Scientist: The target is the bacteriocin-protection protein from the Terrabacteria group: MILFPDAAAWRDWLADHHGTDTEVWVVLAKKGTTEPTSLTYEQALEEALCYGWIDGLTRRRDAGTYLQRYTPRRPRSAWSARNVARVARLREQGRMQPAGLAAAERRCAPRPAPGETR

The starting nanobody, numbered sequentially along its chain, is: EVQLLESGGGEVQPGGSLRLSCAASGFTFSKSSLSWYRQAPGKQREWVSVIWSNGRTFYAESVKGRFTISRDNAKNTLYLQMSSLRAEDTAVYYCAKAVRNYVVLDADSGGYWGQGTLVTVKP

Here is the predicted structure of the unmutated complex.
């Protein structure tokens, strides 16, 4: 598990590791927490989506923080409506990175339904 | 060649104090983030404290209020001032230089490590 002081440090880790690592447990700040980290759930998820990564399991840590598992998105995994909207916003902001754009393209490229009526 | 050499370990009574030092060379000390870790017998190495390159400090909950991390950039030396020591603080203490702007809490940081110095708090 890794302690990042803020979202910028988490983004730097993703830039270096998103293509080679298979998981990481990240320390996240609960509401009102700025020590030992200011990295919030929303910030962490936004940066992960920029690199084609996604949140998973959570675990307790202490009164001010908790742990969140992050992994690369699997090809053809289902996307929540909220995450589709987040990616659209991140694209408009110019924040999406090549790996995140590729993950979004794989989701948006429809496949013919097996044995389909059309 | 990064080098880190811990010193200042020893035996101390419960409630006592001890100051650990870490002499550093082979990198730009003033621009680096530095940490203390410890490993009790039969346990995994655990993070104790960090001092970031901008001078901000953070502590594991188990040592907060009892330990103080500091650095002397003129001497290229990292310190850990330990007070109100308890038997549970008995461990080998390591200083570490992080490669990047983060700390790995339950394993090595993927950076550079000293050889360690033993602190024993006698019952």
């Amino acid at each position: 598990m890794i302690l990042f002081p803020d979202a910028a440090a988490w983004r730097d880790w993703l830039a270096d590791h998103h293509g080679t690592d298979t998981e990481v447990w990240v320390v996240l700040a609960k509401k009102g927490t700025t020590e030992p980290t200011s990295l919030t759930y929303e910030q962490a998820l936004e940066e992960a989506l920029c690199y084609g990564w996604i949140d998973g399991l959570t675990r307790r840590r202490d009164a001010g923080t908790y742990l969140q598992r992050y992994t690369p998105r699997r090809p053809r995994s289902a996307w929540s409506a909220r995450n589709v909207a987040r990616v659209a916003r991140l694209r408009e902001q110019g924040r999406m990175q090549p790996a995140g754009l590729a993950a979004a393209e794989r989701r948006c490229a429809p496949r013919p339904a097996p044995g389909e009526t059309r | 060649e990064v080098q880190l050499l811990e010193s200042g370990g020893g035996e101390v009574q419960p409630g006592g104090s001890l100051r650990l030092s870490c002499a550093a060379s082979g990198f730009t000390f003033s621009k680096s983030s530095l940490s203390w870790y410890r490993q009790a017998p039969g346990k995994q190495r655990e993070w104790v404290s960090v001092i970031w390159s901008n001078g901000r400090t953070f502590y594991a909950e188990s040592v907060k209020g009892r330990f103080t991390i500091s650095r002397d950039n003129a001497k290229n030396t990292l310190y850990l001032q330990m007070s109100s020591l308890r038997a549970e603080d008995t461990a080998v203490y390591y200083c570490a230089k992080a490669v990047r702007n983060y700390v790995v809490l339950d394993a090595d940081s993927g950076g550079y490590w000293g050889q360690g110095t033993l602190v024993t708090v006698k019952p």

Colleague: The structures are computed, so every effect on binding is a prediction rather than a measurement.

Scientist: The binder's Val103, in CDR3, forms a backbone hydrogen bond with the target's Leu3. With V103Y, would the binder hold on more firmly?

Colleague: No, less firmly, the prediction says. The variant has no reliable bound position, so I can only infer that tyrosine is too bulky where the two backbones pair.

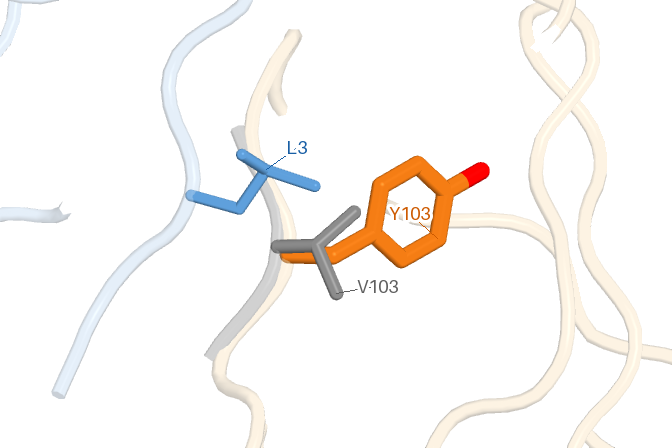
V103Y beside target Leu3, with the old side chain gray, the new one orange and the target blue. These views use one predicted model apiece and draw its polar contacts as dashes; only those that persist from model to model count as bonds in the text.

Scientist: In the same loop, Tyr102 rests against target Ile2, Phe4 and Trp13, while Leu105 pairs backbones with target Met1 and touches Met1 and Leu3. What happens with Y102Q+L105R?

Colleague: Predicted binding gets much weaker, and no convincing complex forms. Polar side chains probably suit this greasy patch poorly, though neither edit can be blamed alone.

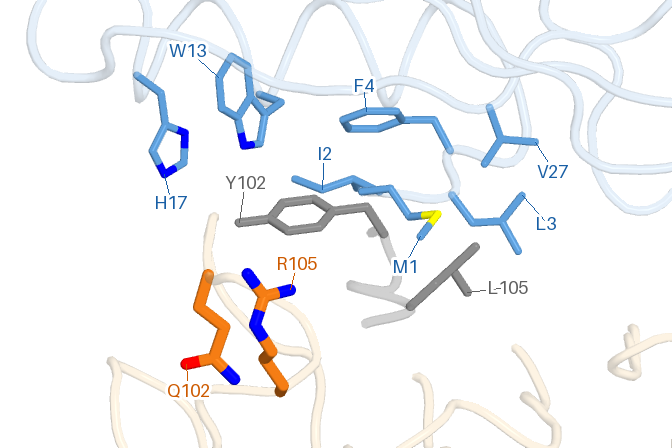
Y102Q+L105R laid onto the earlier pose, with target Met1, Ile2, Leu3, Phe4 and Trp13.

Scientist: Ala107 in CDR3 has no lasting contact with the target. Is A107G a gain or a loss?

Colleague: A predicted gain, making this the best design so far. Glycine has no lasting contact either, so contacts don't explain it. Perhaps the loop bends more comfortably.

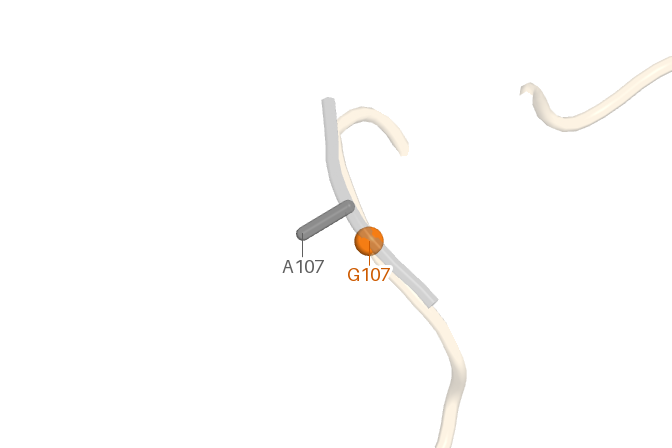
A107G, with no target residue near enough to draw.

Scientist: We keep Gly107, then. Asn54 in CDR2 also lacks a steady partner. What is the expected effect of N54D?

Colleague: Negligible. Asp54 finds no partner itself, although binder Trp52 now meets target Phe4, and binder Arg56 lies against target Pro5 and hydrogen-bonds to its backbone. These additions bring no clear benefit, and the edit is left out.

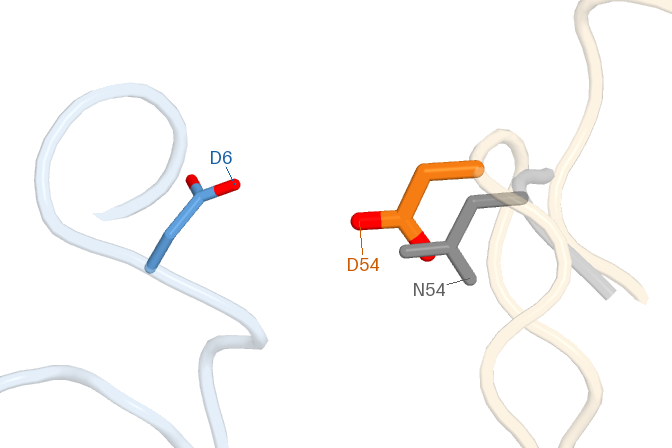
N54D near target Asp6.

Scientist: Phe58 in CDR2 sits against target Leu3 and Pro36. Is the F58L variant a weaker or stronger partner?

Colleague: Apparently neither, as modelled. Leucine reaches the same two residues, so a smaller hydrophobic side chain seems adequate in this setting. Phe58 stays.

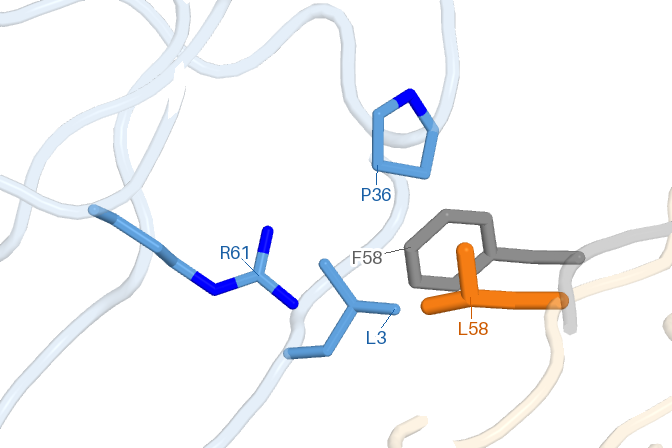
F58L with target Leu3, Pro36 and Arg61.

Scientist: If F58R replaces that same ring beside target Leu3 and Pro36, would the grip be firmer?

Colleague: No, it is predicted to be far looser, with no dependable docking. Arginine may fare badly because it brings a long, positive side chain to nonpolar residues, with the target's Arg61 nearby.

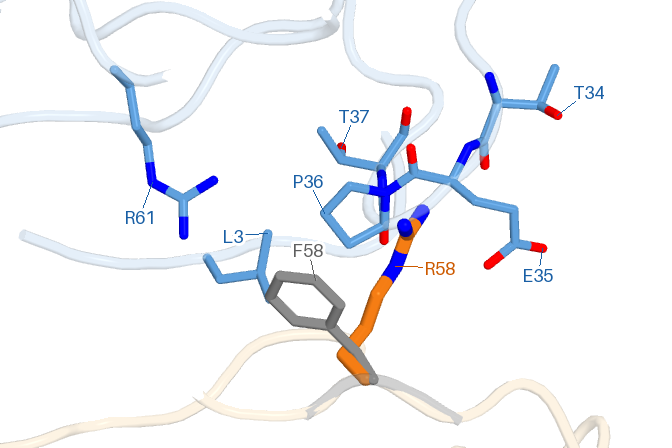
F58R laid onto the earlier pose, with target Leu3, Glu35, Pro36 and Arg61.

Scientist: Neither Asn54 in CDR2 nor Gly111 in CDR3 steadily touches the target. What happens if we go with N54D+G111N?

Colleague: Computed binding improves, and both edits join Gly107 in the best design so far. Neither new residue makes a steady contact, but binder Trp52 gains contact with target Phe4 and a hydrogen bond to the backbone of Pro36. Binder Arg56 also bonds to the backbone of target Pro5. Since N54D alone changes little, G111N seems to matter, by itself or together with Asp54, perhaps by settling the loops.

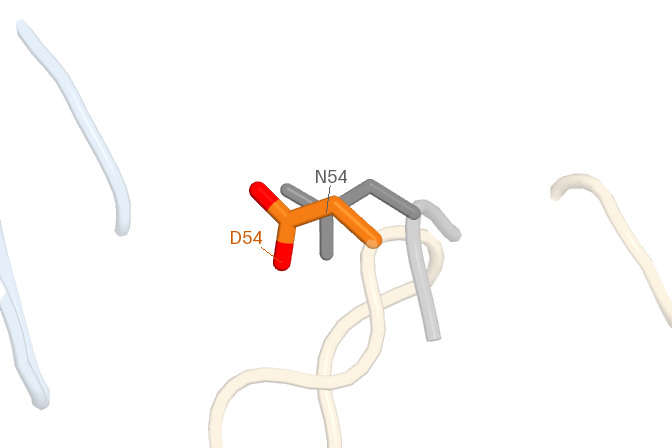
The N54D edit of this pair, with no target residue within drawing range.

Scientist: Arg56 in CDR2 now hydrogen-bonds to the target backbone at Pro5 and Thr34, and lies along Pro5 and Glu35. Is R56T a gain or a loss, in your view?

Colleague: A loss, going by the prediction. Threonine keeps only the Glu35 contact, and binder Trp52 loses target Phe4. Threonine is probably too short to bridge the two stretches of target backbone.

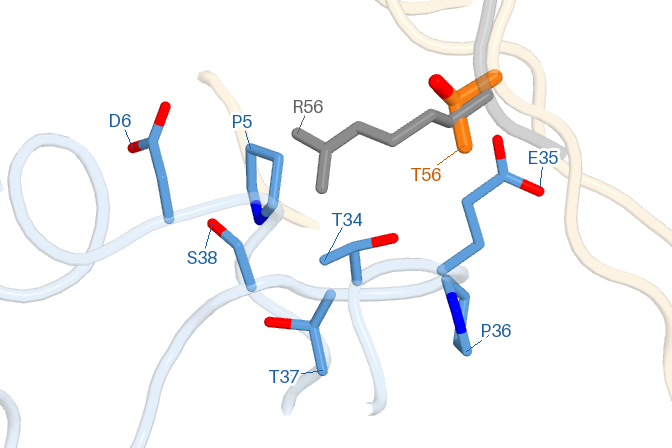
R56T with target Pro5, Asp6 and Thr34 through Ser38.

Scientist: Back to binder Val103 and its backbone bond with target Leu3. Briefly, what does V103G do?

Colleague: It causes a steep predicted decline. The backbone bond survives, though binder Trp52 parts from target Phe4. Valine's branched side chain favors an extended backbone, so it may hold this segment in shape, where glycine is too flexible and tyrosine too large.

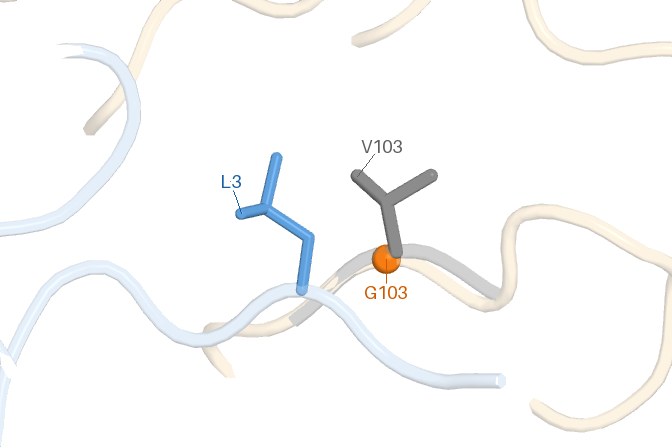
V103G beside target Leu3.

Scientist: R56Q replaces the binder arginine that spans target Pro5, Thr34 and Glu35. A weaker or stronger partner?

Colleague: Weaker, it appears from the model. Glutamine only grazes target Thr34, Glu35 and Pro36, and binder Trp52 again loses target Phe4. Glutamine can donate hydrogen bonds, but it seems to lack the reach or charge needed here.

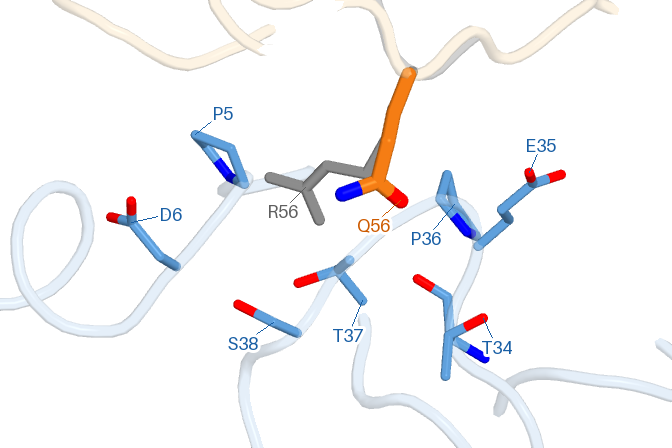
R56Q with target Pro5, Asp6 and Thr34 through Ser38.

Scientist: And with R56E, in place of arginine's bonds to target Pro5 and Thr34 and its contact with Glu35, would the binder hold more firmly?

Colleague: No, far less firmly, as computed. Both bonds go, as does the contact of binder Trp52 with target Phe4, and the new negative charge sits close to target Glu35. Repulsion plausibly explains why this costs more than either neutral replacement. Arg56 stays.

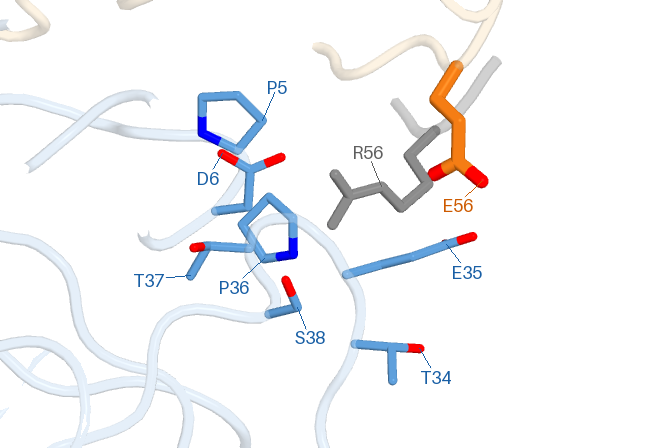
R56E with target Pro5, Asp6 and Thr34 through Ser38.

Scientist: In the best design so far, binder Phe58 touches target Arg61 as well as Leu3 and Pro36. What happens with F58L now?

Colleague: Predicted binding gets much weaker. Leucine keeps Leu3 and Pro36 but drops Arg61. Binder Trp52 loses target Phe4 and its bond to Pro36, and binder Arg56 loses its bond to target Thr34. An edit that was harmless earlier seems to disturb the CDR2 contacts formed since.

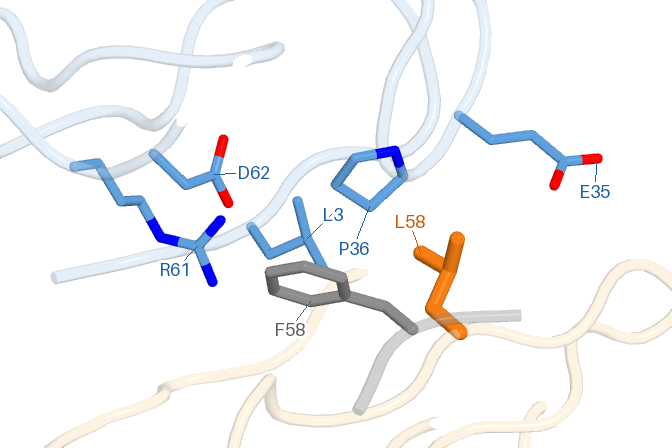
F58L with target Leu3, Glu35, Pro36, Arg61 and Asp62.

Scientist: Thr57 in CDR2 just brushes target Glu35 and Pro36. Would you call T57L a gain or a loss?

Colleague: Seemingly a wash, in the prediction. Leucine brushes the same pair, so its extra nonpolar surface probably finds little to cover. Thr57 is retained.

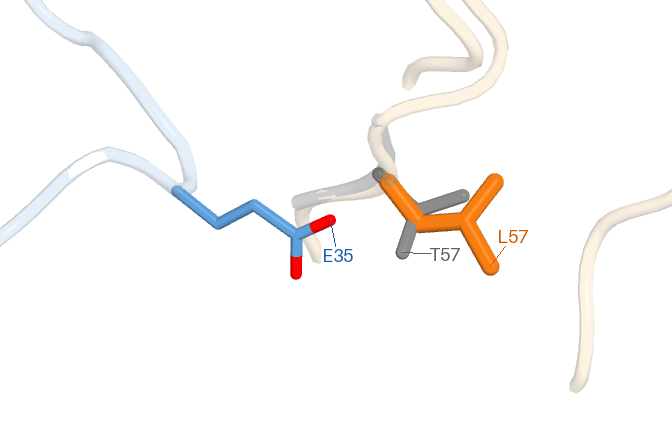
T57L beside target Glu35.

Scientist: F58G removes the binder ring that lies against target Leu3, Pro36 and Arg61. How would you sum up the effect?

Colleague: A large predicted improvement, giving a new best design so far. Glycine only skims Pro36, while Trp47 of the binder framework gains contact with target Leu3. Binder Glu61 also approaches target Asp62, an unfavorable pairing of like charges. Removing the side chain may let the framework settle closer, which leucine and arginine would not allow, but the contacts explain the size of the gain only partly.

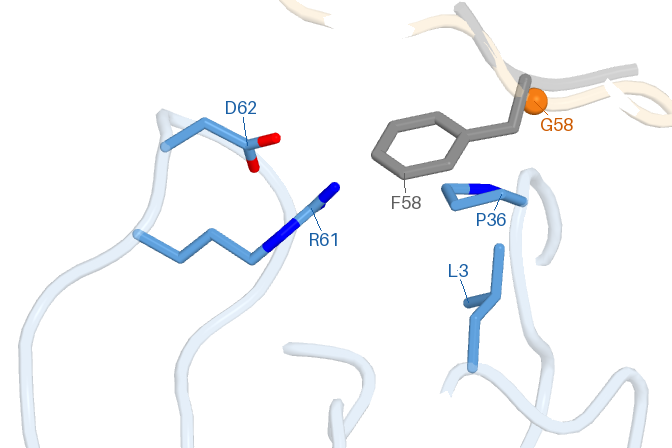
F58G with target Leu3, Pro36, Arg61 and Asp62.

Scientist: With Gly58 carried forward, binder Tyr102 still covers target Ile2, Phe4 and Trp13. Is Y102M weaker or stronger?

Colleague: Neither, by the prediction, so tyrosine stays. Methionine covers the same three residues, although binder Val104 loses target Ile2. Hydrophobic bulk seems to count for more here than the ring or its hydroxyl.

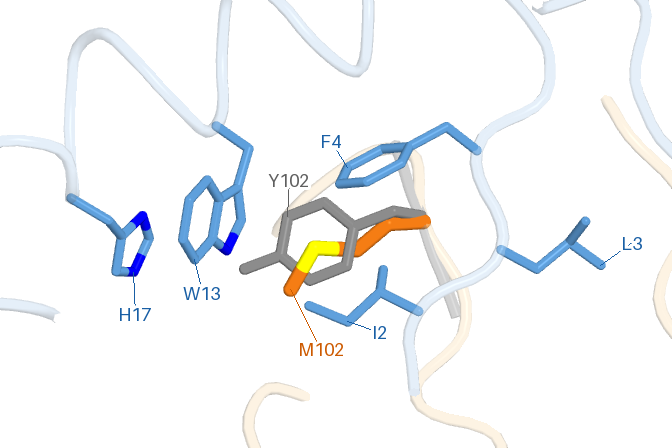
Y102M with target Ile2, Leu3, Phe4, Trp13 and His17.

Scientist: Trp52 in CDR2 lies across target Leu3, Phe4 and Pro5 and hydrogen-bonds to the backbone of Pro36. Would W52R hold on more firmly?

Colleague: No, the expected hold is far weaker, and the model cannot place the binder with confidence. Arginine can donate a hydrogen bond too, but presumably cannot replace tryptophan's broad nonpolar face.

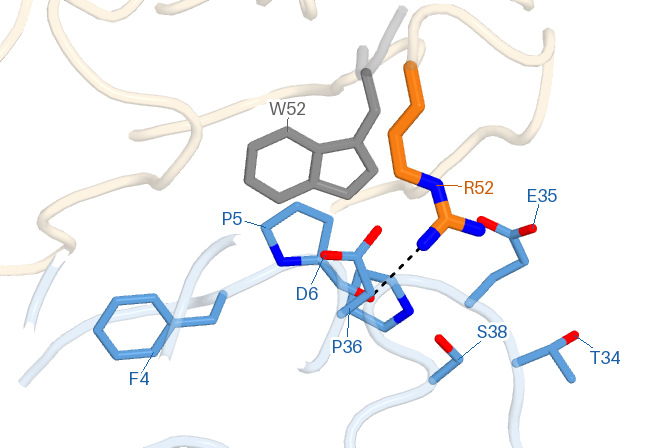
W52R laid onto the earlier pose, with target Phe4, Pro5, Asp6, Glu35 and Pro36.

Scientist: Binder Leu105 pairs backbones with target Met1 and touches Met1 and Leu3. Its neighbor Asp106 also touches Met1 and bonds to its backbone. What happens with L105Y+D106S?

Colleague: Nothing much; computed binding is roughly unchanged, and the pair is not kept. Tyr105 retains the backbone bond, contacts target Met1, Ile2 and Val27, and hydrogen-bonds to target Arg61. Ser106 has no stable contact. Binder Tyr59 gains a backbone hydrogen bond to target Arg61, while binder Asn101 leaves target Pro5. The gains and losses may cancel.

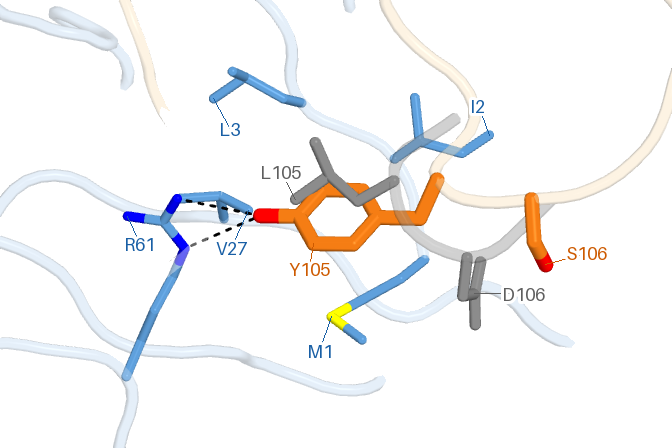
L105Y+D106S with target Met1, Ile2, Leu3, Val27 and Arg61.

Scientist: Binder Thr57 now hydrogen-bonds to target Glu35 through both backbone and side chain, while Val99 in CDR3 has no regular partner. Is T57A+V99K a gain or a loss?

Colleague: Seemingly neither, as predicted, so neither edit is adopted. Ala57 only grazes target Glu35 and Pro36, and Lys99 makes no steady contact. The threonine's bonds may be worth little, unless the lysine offsets their loss.

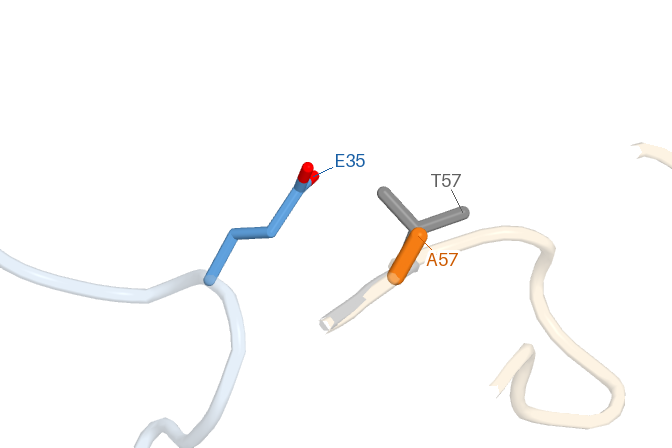
The T57A edit of this pair, beside target Glu35.

Scientist: Which design is best overall?

Colleague: The one carrying N54D+F58G+A107G+G111N. Its predicted binding is far better than the start's, and its interface is modelled with confidence: EVQLLESGGGEVQPGGSLRLSCAASGFTFSKSSLSWYRQAPGKQREWVSVIWSDGRTGYAESVKGRFTISRDNAKNTLYLQMSSLRAEDTAVYYCAKAVRNYVVLDGDSGNYWGQGTLVTVKP

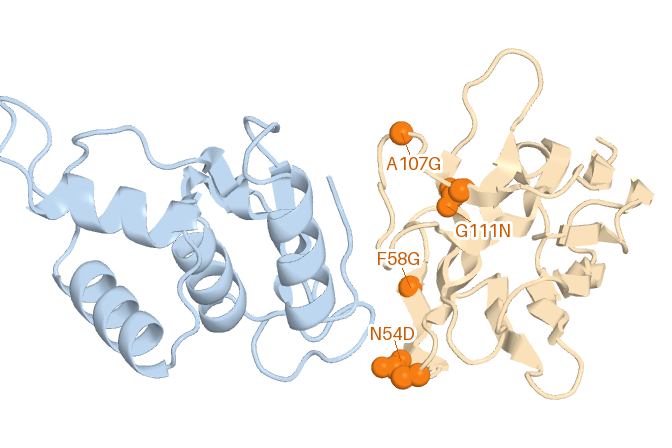
The whole final complex, with the target pale blue, the binder pale orange and the side chains that differ from the start as orange spheres.

Scientist: So what does this target want from a binder?

Colleague: The predictions favor a CDR3 that runs along the target's first residues, with binder positions 103 and 105 pairing backbones with target Leu3 and Met1. Valine suits 103 better than glycine or tyrosine. Position 102 favors a large hydrophobic residue, tyrosine or methionine, over target Ile2, Phe4 and Trp13. Leucine serves at 105, and tyrosine is tolerated there alongside Ser106.

In CDR2, they favor tryptophan at 52 across target Leu3 to Pro5, arginine at 56 bridging the target backbone at Pro5 and Thr34, and glycine at 58, which seems to let framework Trp47 reach target Leu3. The binder's Gly107 and its Asp54 and Asn111 pair help without steady contacts of their own, while position 57 appears tolerant.

They disfavor arginine at binder positions 52 or 58, polar replacements at 102 and 105 together, and shorter side chains at 56, above all an acidic one. Leucine at 58 is also unfavorable once the neighboring CDR2 contacts are in place.